The target is a TrkA-C domain-containing protein from Prevotellaceae, possibly just one domain of it: MSSSWFIVLGEMSVLFICLYWYLQHNHERKFAVVIEHDSIEGLTLGKVEELISRRFVVREIRLADSSNCIVHPDDDTVLHHGDHLLIQARPHEIEPIIAFLGQRENTTK

The starting binder is a nanobody: QVQLQESGGGLVQPGGSLRLSCAASGTTISRNIMGWYRQAPGKERELVASINSNGVAVYAESVEGRFTISRDNVKNTLYLQMNSLKPEDTAMYYCRDFPTDSWGQGTQVTVSS

Predicted complex (target, then binder):
């Protein structure tokens, strides 16, 4: 009787530990996107964040001229076609963000 | 002069469906980012869905999988298909033309048994 309860409690603890590790591994990821949609041209970063309505952070913007990088851009930063955004977001939000803004930066094989 | 007119709201039971329409004039919505917002009594207006010029849509987490934004470029009309409606979806729904920051007058959606 009592030993089966210890086995059940042990199994519950293992499940809790597995859930804890799963949650720790669902942390935000960095990815890069290139602005390619005409409707994004000329919008500020703050307006784009409103339109996507998801939690993400734009860490850096590499300007289309490729010589300059804005680290921790503010909401007033204007986005242009060809800009490369380094974004940090949760894994399940990555694809919608990329699709809305442009193309994933990793097609140079 | 941009004019947006919402329609299609109404009273529906939980689990039901509605399709909202937003007829636009004075702008060509096919080239614009467009959005649907909602405002429940005593709450701030919130984005429900947006669609870019390429037809790519983004949704609020609370409606993802239940609502679908679309448009008909020939009719210059924006749509919101709302399925599996819940009482918490009760709100006034507004369409927005993002480039001109124009809003419609809204259409009421009420979900109650």
């Amino acid at each position: 009787m009592s030993s089966s309860w210890f086995i059940v409690l042990g199994e519950m603890s293992v499940l809790f530990i597995c859930l804890y590790w799963y949650l720790q591994h669902n942390h935000e990821r960095k990815f890069a996107v290139v602005i390619e949609h005409d409707s994004i041209e000329g919008l500020t970063l703050g307006k784009v964040e409103e339109l996507i309505s998801r939690r993400f952070v734009v860490r850096e913007i590499r300007l289309a001229d490729s010589s300059n990088c804005i680290v921790h851009p503010d909401d007033d930063t204007v986005l242009h076609h060809g800009d490369h955004l380094l974004i940090q977001a949760r894994p399940h939000e990555i694809e919608p963000i990329i699709a809305f803004l442009g193309q994933r930066e990793n097609t140079t094989k | 002069q941009v004019q947006l007119q919402e329609s299609g709201g109404g009273l529906v039971q939980p689990g039901g469906s509605l399709r909202l329409s937003c007829a636009a004039s004075g702008t060509t919505i096919s080239r614009n980012i467009m959005g649907w917002y909602r405002q429940a009594p005593g709450k701030e207006r919130e984005l429900v869905a947006s669609i870019n010029s390429n037809g790519v849509a983004v949704y609020a987490e609370s409606v993802e999988g239940r609502f679908t934004i679309s448009r008909d470029n020939v009719k210059n009309t924006l749509y919101l298909q709302m399925n599996s409606l819940k009482p918490e979806d009760t709100a006034m729904y507004y369409c927005r033309d993002f480039p001109t920051d124009s809003w419609g007058q809204g259409t009421q959606v009420t979900v109650s048994s």

The nanobody sits against helical target residues, including S39, E50, L51 and F100, and loop residues such as H37, R54 and R90. Numbering runs sequentially along each chain, without an antibody scheme. All structures and effects on binding come from computation, not measurement. Each mutant is compared with the parent sequence, the best design up to that point, and every change is in the binder.

F98 in CDR3 rests against target L51. What does F98I do?

Result: The mutant is a better predicted binder and becomes the parent sequence. I98 keeps L51 and also touches target K47. A branched aliphatic side chain may fit here more easily than a bulky ring.

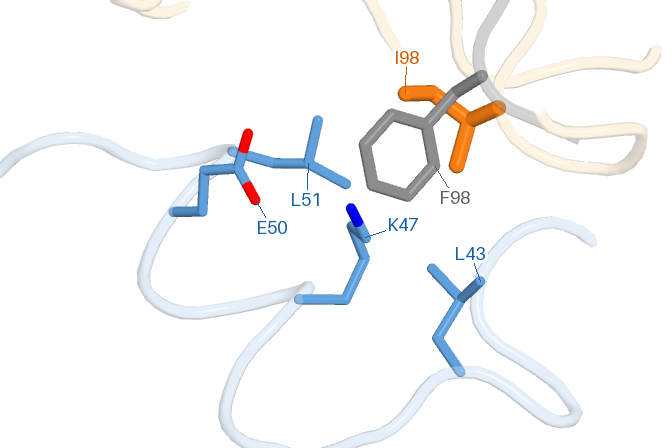
F98I near target L43, K47, E50 and L51, with the old side chain gray, the new one orange and target residues blue. Throughout, dashed lines are the polar contacts of just the one model drawn; the description keeps to bonds found in a majority of the models.

V58 in CDR2 touches target I52 and F100. How does V58F fare?

Result: It is predicted to strengthen binding and is kept. The ring adds target R54, P96 and I97, probably filling a largely hydrophobic patch that valine only partly covers. Some packing elsewhere lapses, including that of binder I98 against target K47.

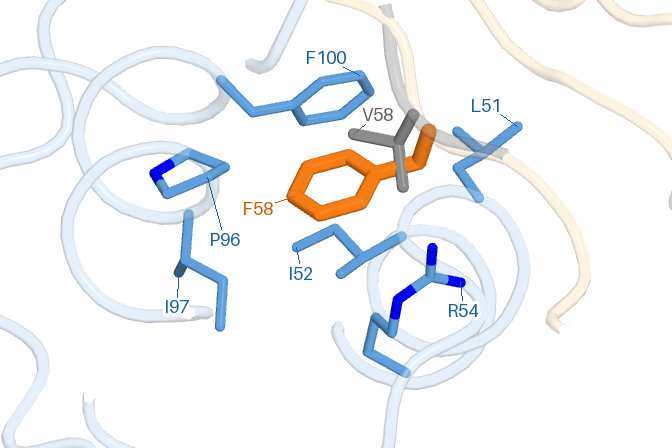
V58F among target I52, R54, P96, I97 and F100.

In CDR2, N54 hydrogen-bonds to target H37, while the backbone of Y59 bonds to target R54. What follows from N54H + Y59L?

Result: This mutant is predicted to bind better, so both changes carry forward. H54 trades the hydrogen bond for packing against target H37, L59 retains the backbone bond, and binder I98 regains target K47. Contact between the histidine rings may help, but neither change can be credited separately.

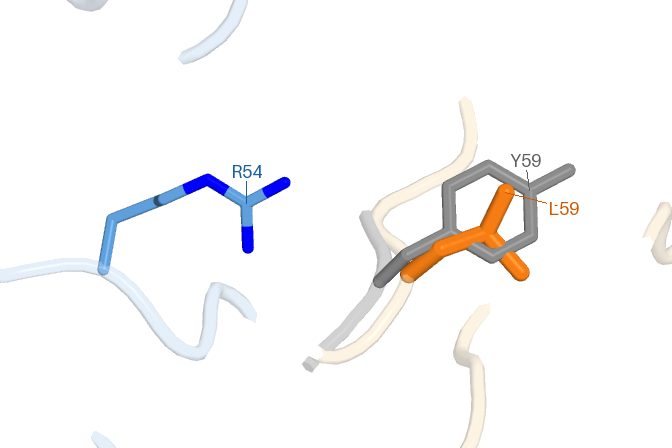
Y59L beside target R54.

I98 now lies against target L43, K47 and L51. What is the effect of I98A?

Result: Predicted binding is about the same, and I98 stays. The side-chain packing disappears, but target K47 gains a hydrogen bond to the A98 backbone and a salt bridge to binder D101. These may offset the loss.

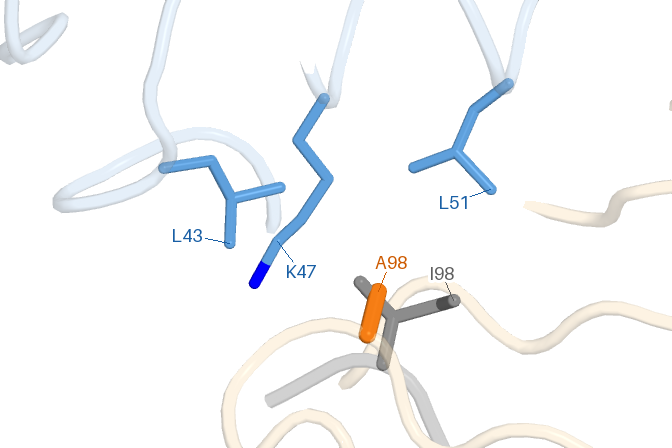
I98A near target L43, K47 and L51.

I33 in CDR1 nestles against target S39, L51 and F100. How does its isomer compare, in I33L?

Result: The mutant is a poorer predicted binder and is dropped. L33 keeps those neighbors and adds target L43, so the contacts do not explain the decline. Isoleucine's branching may simply fit better.

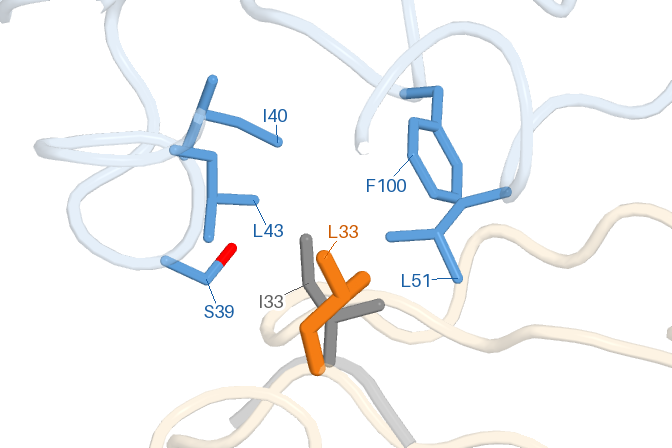
I33L among target S39, L43, L51 and F100.

L59 meets target R54 through a backbone hydrogen bond. What happens with L59F?

Result: The prediction hardly moves, and L59 remains. Phenylalanine makes the same bond, as tyrosine did, suggesting that the backbone matters more here than the side chain.

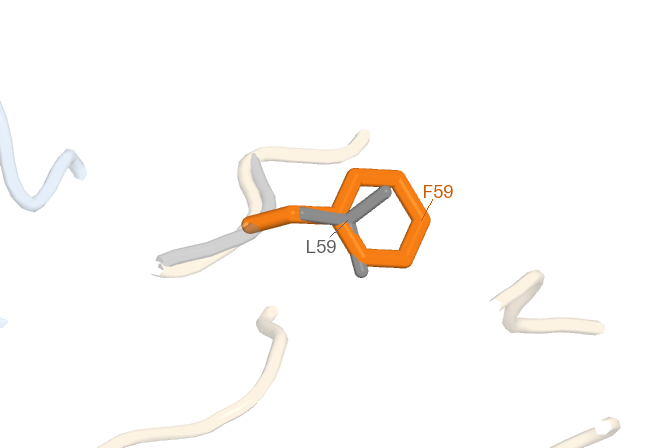
L59F, with no target residue close enough to draw.

P99 in CDR3 has no consistent contact with the target. What does P99N do?

Result: The change is predicted to strengthen binding and joins the parent sequence. N99 touches target S39 and hydrogen-bonds to its backbone, a bond proline cannot donate. Binder N52 gains a bond to the target A99 backbone, and binder L47 settles against target E50. These gains apparently outweigh the losses, which include binder S53's bond to target S39 and binder R96's salt bridge to target E50.

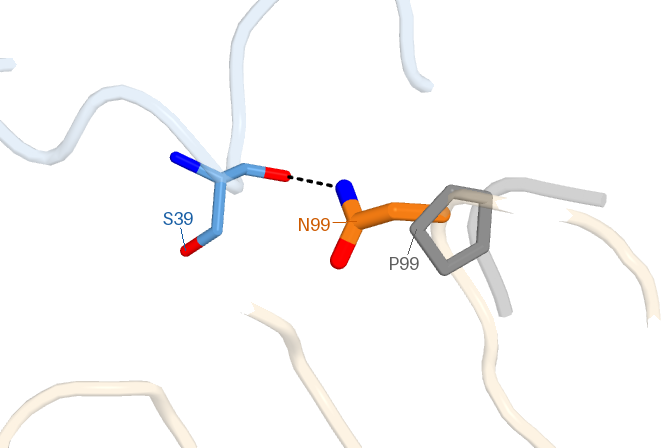
P99N beside target S39.

F58 spans target I52, R54, P96, I97 and F100. What comes of F58L?

Result: This mutant is predicted to bind far worse, so F58 stays. Leucine misses R54 and I97, and binder N52 loses its bond to the target A99 backbone. Hydrophobicity alone seems insufficient without the ring's breadth.

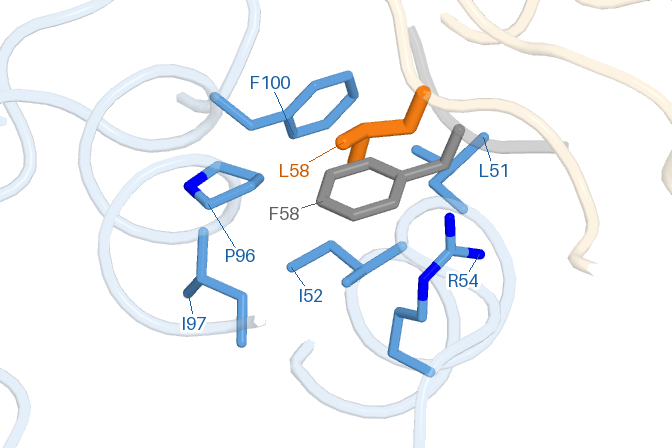
F58L among target I52, R54, P96, I97 and F100.

R31 in CDR1 only grazes target S39. How does R31F compare?

Result: Predicted binding is essentially unchanged, and R31 is retained. F31 is just as peripheral, which probably explains why replacing a charge with a ring matters so little.

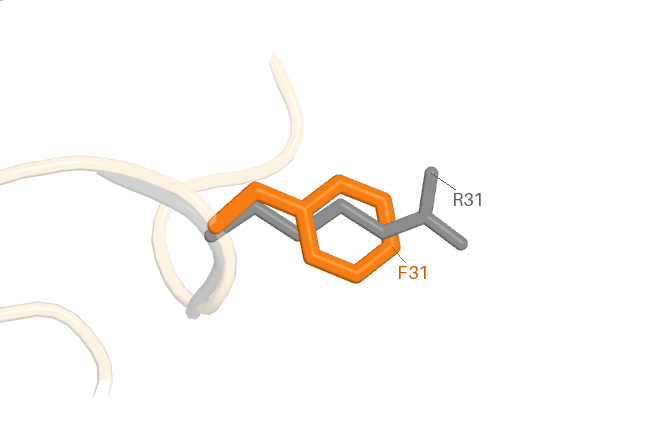
R31F, with no target residue close enough to draw.

I33 touches target S39, L51 and F100, and F58 covers the patch around target I52 and F100. What about I33V + F58I?

Result: The pair is predicted to weaken binding greatly and is discarded. V33 no longer reaches F100, and I58 holds only I52 and F100. Both positions lose packing, so their shares of the decline cannot be separated.

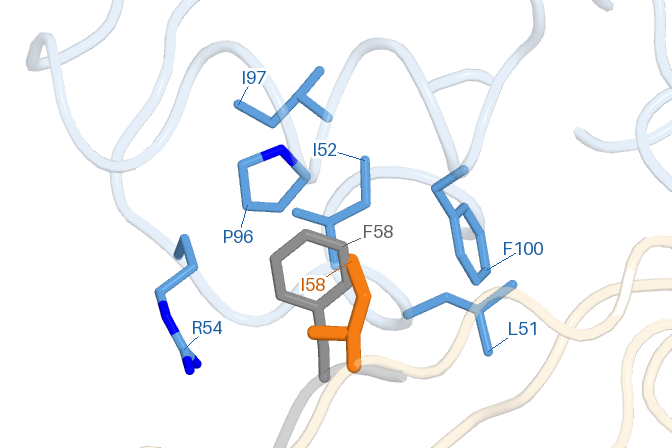
F58I among target I52, R54, P96, I97 and F100.

Both I33 and N99 touch target S39, with N99 also bonding to its backbone. What is the effect of I33F + N99F?

Result: The mutant is a much poorer predicted binder, and neither change is kept. The nanobody shifts on the target. F33 adds target I40, while F99 loses S39 and merely brushes target E41. Crowding, the missing hydrogen bond or both could be responsible.

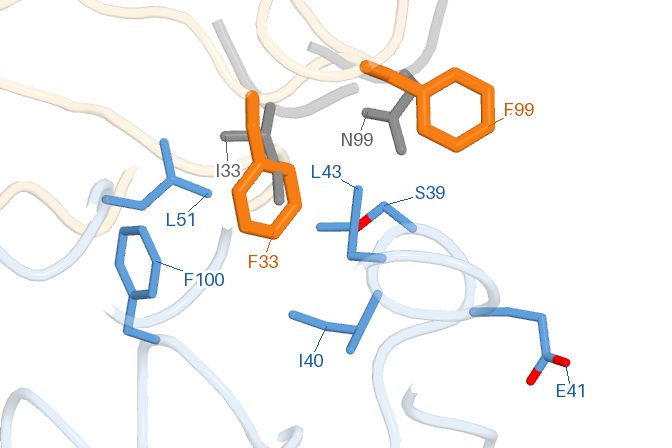
I33F + N99F near target S39, I40, E41, L51 and F100.

R96 in CDR3 sits near target K47, another positive charge. What does R96K do?

Result: Binding is predicted to be much the same, and R96 stays. Lysine leaves the like charges close together, so the electrostatics probably change little.

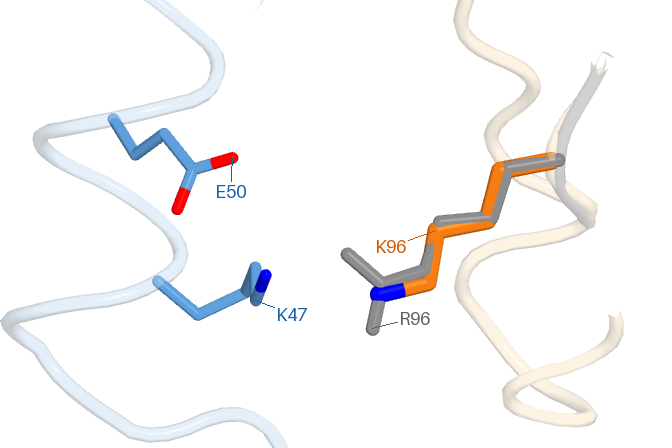
R96K near target K47 and E50.

I33 and F58 both lean on target F100, and F58 extends to target R54 and I97. How does I33T + F58M fare?

Result: It is predicted to bind far worse and is set aside. T33 hydrogen-bonds to the side chain and backbone of target S39 but loses F100, while M58 misses R54 and I97. The new polar bonds apparently cannot repay the combined loss of packing.

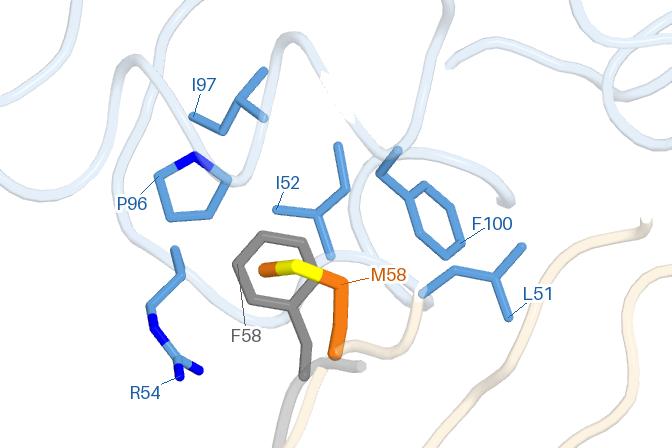
F58M among target I52, R54, P96, I97 and F100.

H54 rests against target H37, and F58 lies across the patch between target R54 and F100. What happens with H54N + F58V, which restores both starting residues?

Result: Predicted binding weakens sharply, and the parent sequence stands. N54 both touches and hydrogen-bonds to H37, whereas V58 retreats to target I52 and F100. The lost packing makes position 58 the likelier cause, though this mutant alone cannot settle it.

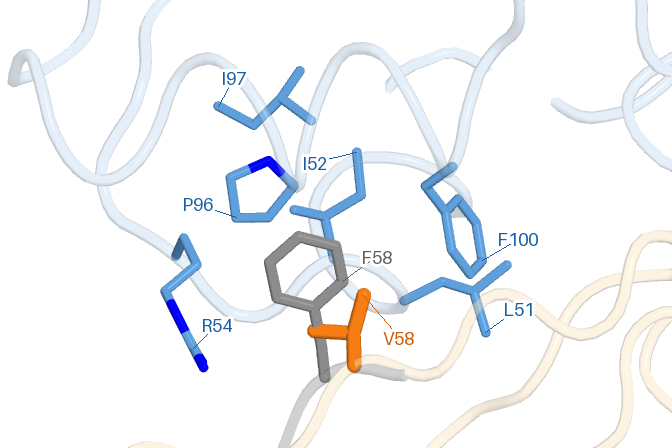
F58V among target I52, R54, P96, I97 and F100.

The neighbors of F58 are nonpolar apart from target R54. What follows from F58K?

Result: The mutant is a far poorer predicted binder and is rejected. The model cannot place it reliably, so no contacts can be described. A positive charge plausibly suits neither the hydrophobic patch nor the nearby arginine.

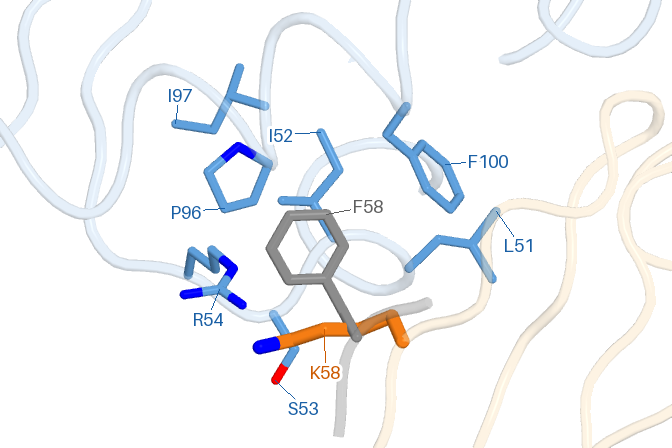
F58K near target I52, R54, P96, I97 and F100.

Binder I51 in CDR2 makes only glancing contact with target F100. What does I51V do?

Result: It makes no appreciable difference to predicted binding, and I51 remains. Valine is equally marginal, so the missing carbon probably costs the interface little.

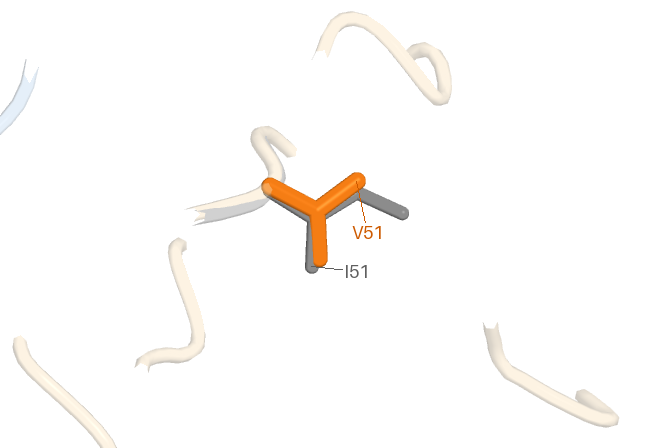
I51V, with no target residue close enough to draw.

R96 still lies close to the positive charge of target K47. What is the effect of R96V?

Result: Predicted binding stays about level, and R96 is kept. Valine removes the like-charge pairing and makes no lasting target contact. Together with R96K, this suggests that any repulsion here is minor.

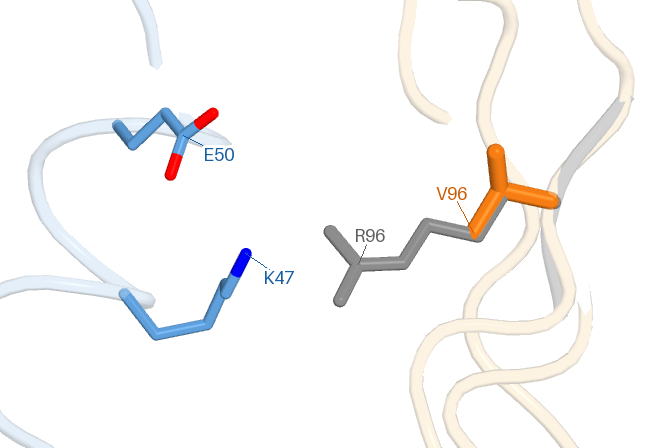
R96V near target K47 and E50.

F58 contacts target I52, R54, P96, I97 and F100. How does F58V fare with H54 left in place?

Result: This mutant is predicted to bind far worse and is not kept. V58 loses R54, P96 and I97, and binder N52 again loses its bond to the target A99 backbone. F58V is therefore enough to account for the large decline with H54N + F58V. The ring probably helps seat the neighboring binder residues too.

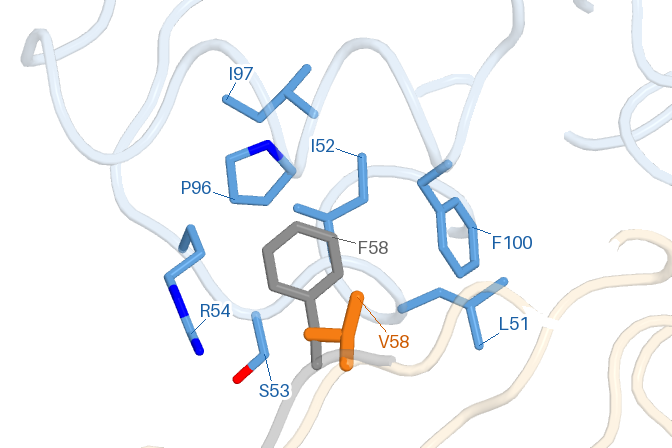
F58V among target I52, R54, P96, I97 and F100.

The best design carries N54H + V58F + Y59L + F98I + P99N. It has a confidently modelled interface and is predicted to bind far better than the starting nanobody: QVQLQESGGGLVQPGGSLRLSCAASGTTISRNIMGWYRQAPGKERELVASINSHGVAFLAESVEGRFTISRDNVKNTLYLQMNSLKPEDTAMYYCRDINTDSWGQGTQVTVSS

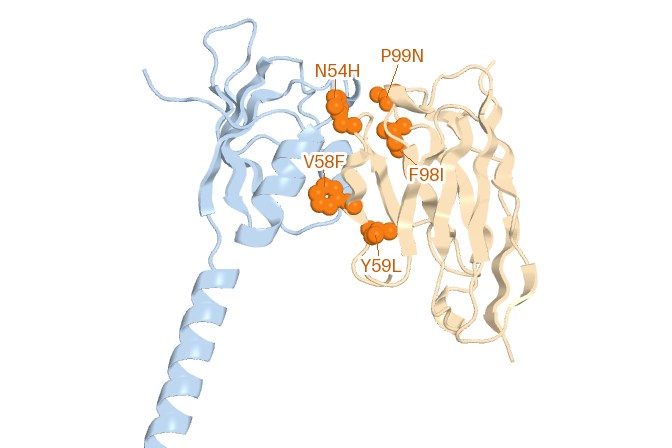
The whole final complex, with the target pale blue, the binder pale orange and side chains that differ from the start as orange spheres.

For this target, the predictions most clearly favor phenylalanine at binder position 58, spread across target I52, R54, P96, I97 and F100. They favor isoleucine over leucine at 33, against target L51 and F100, and asparagine at 99, bonding to the target S39 backbone. At 98, isoleucine is preferred to phenylalanine, with alanine doing about as well. Histidine at 54, against target H37, is supported only in combination with Y59L.

Binder positions 31, 51, 59 and 96 tolerate the alternatives tried. The modelled interface also includes hydrogen bonds from binder Y37, S50 and N52, and salt bridges from binder E61 and E64 to target R90 and R54, though these binder positions are untested. The predictions argue against aliphatic or positively charged side chains at 58, and against placing aromatic rings at 33 and 99 together.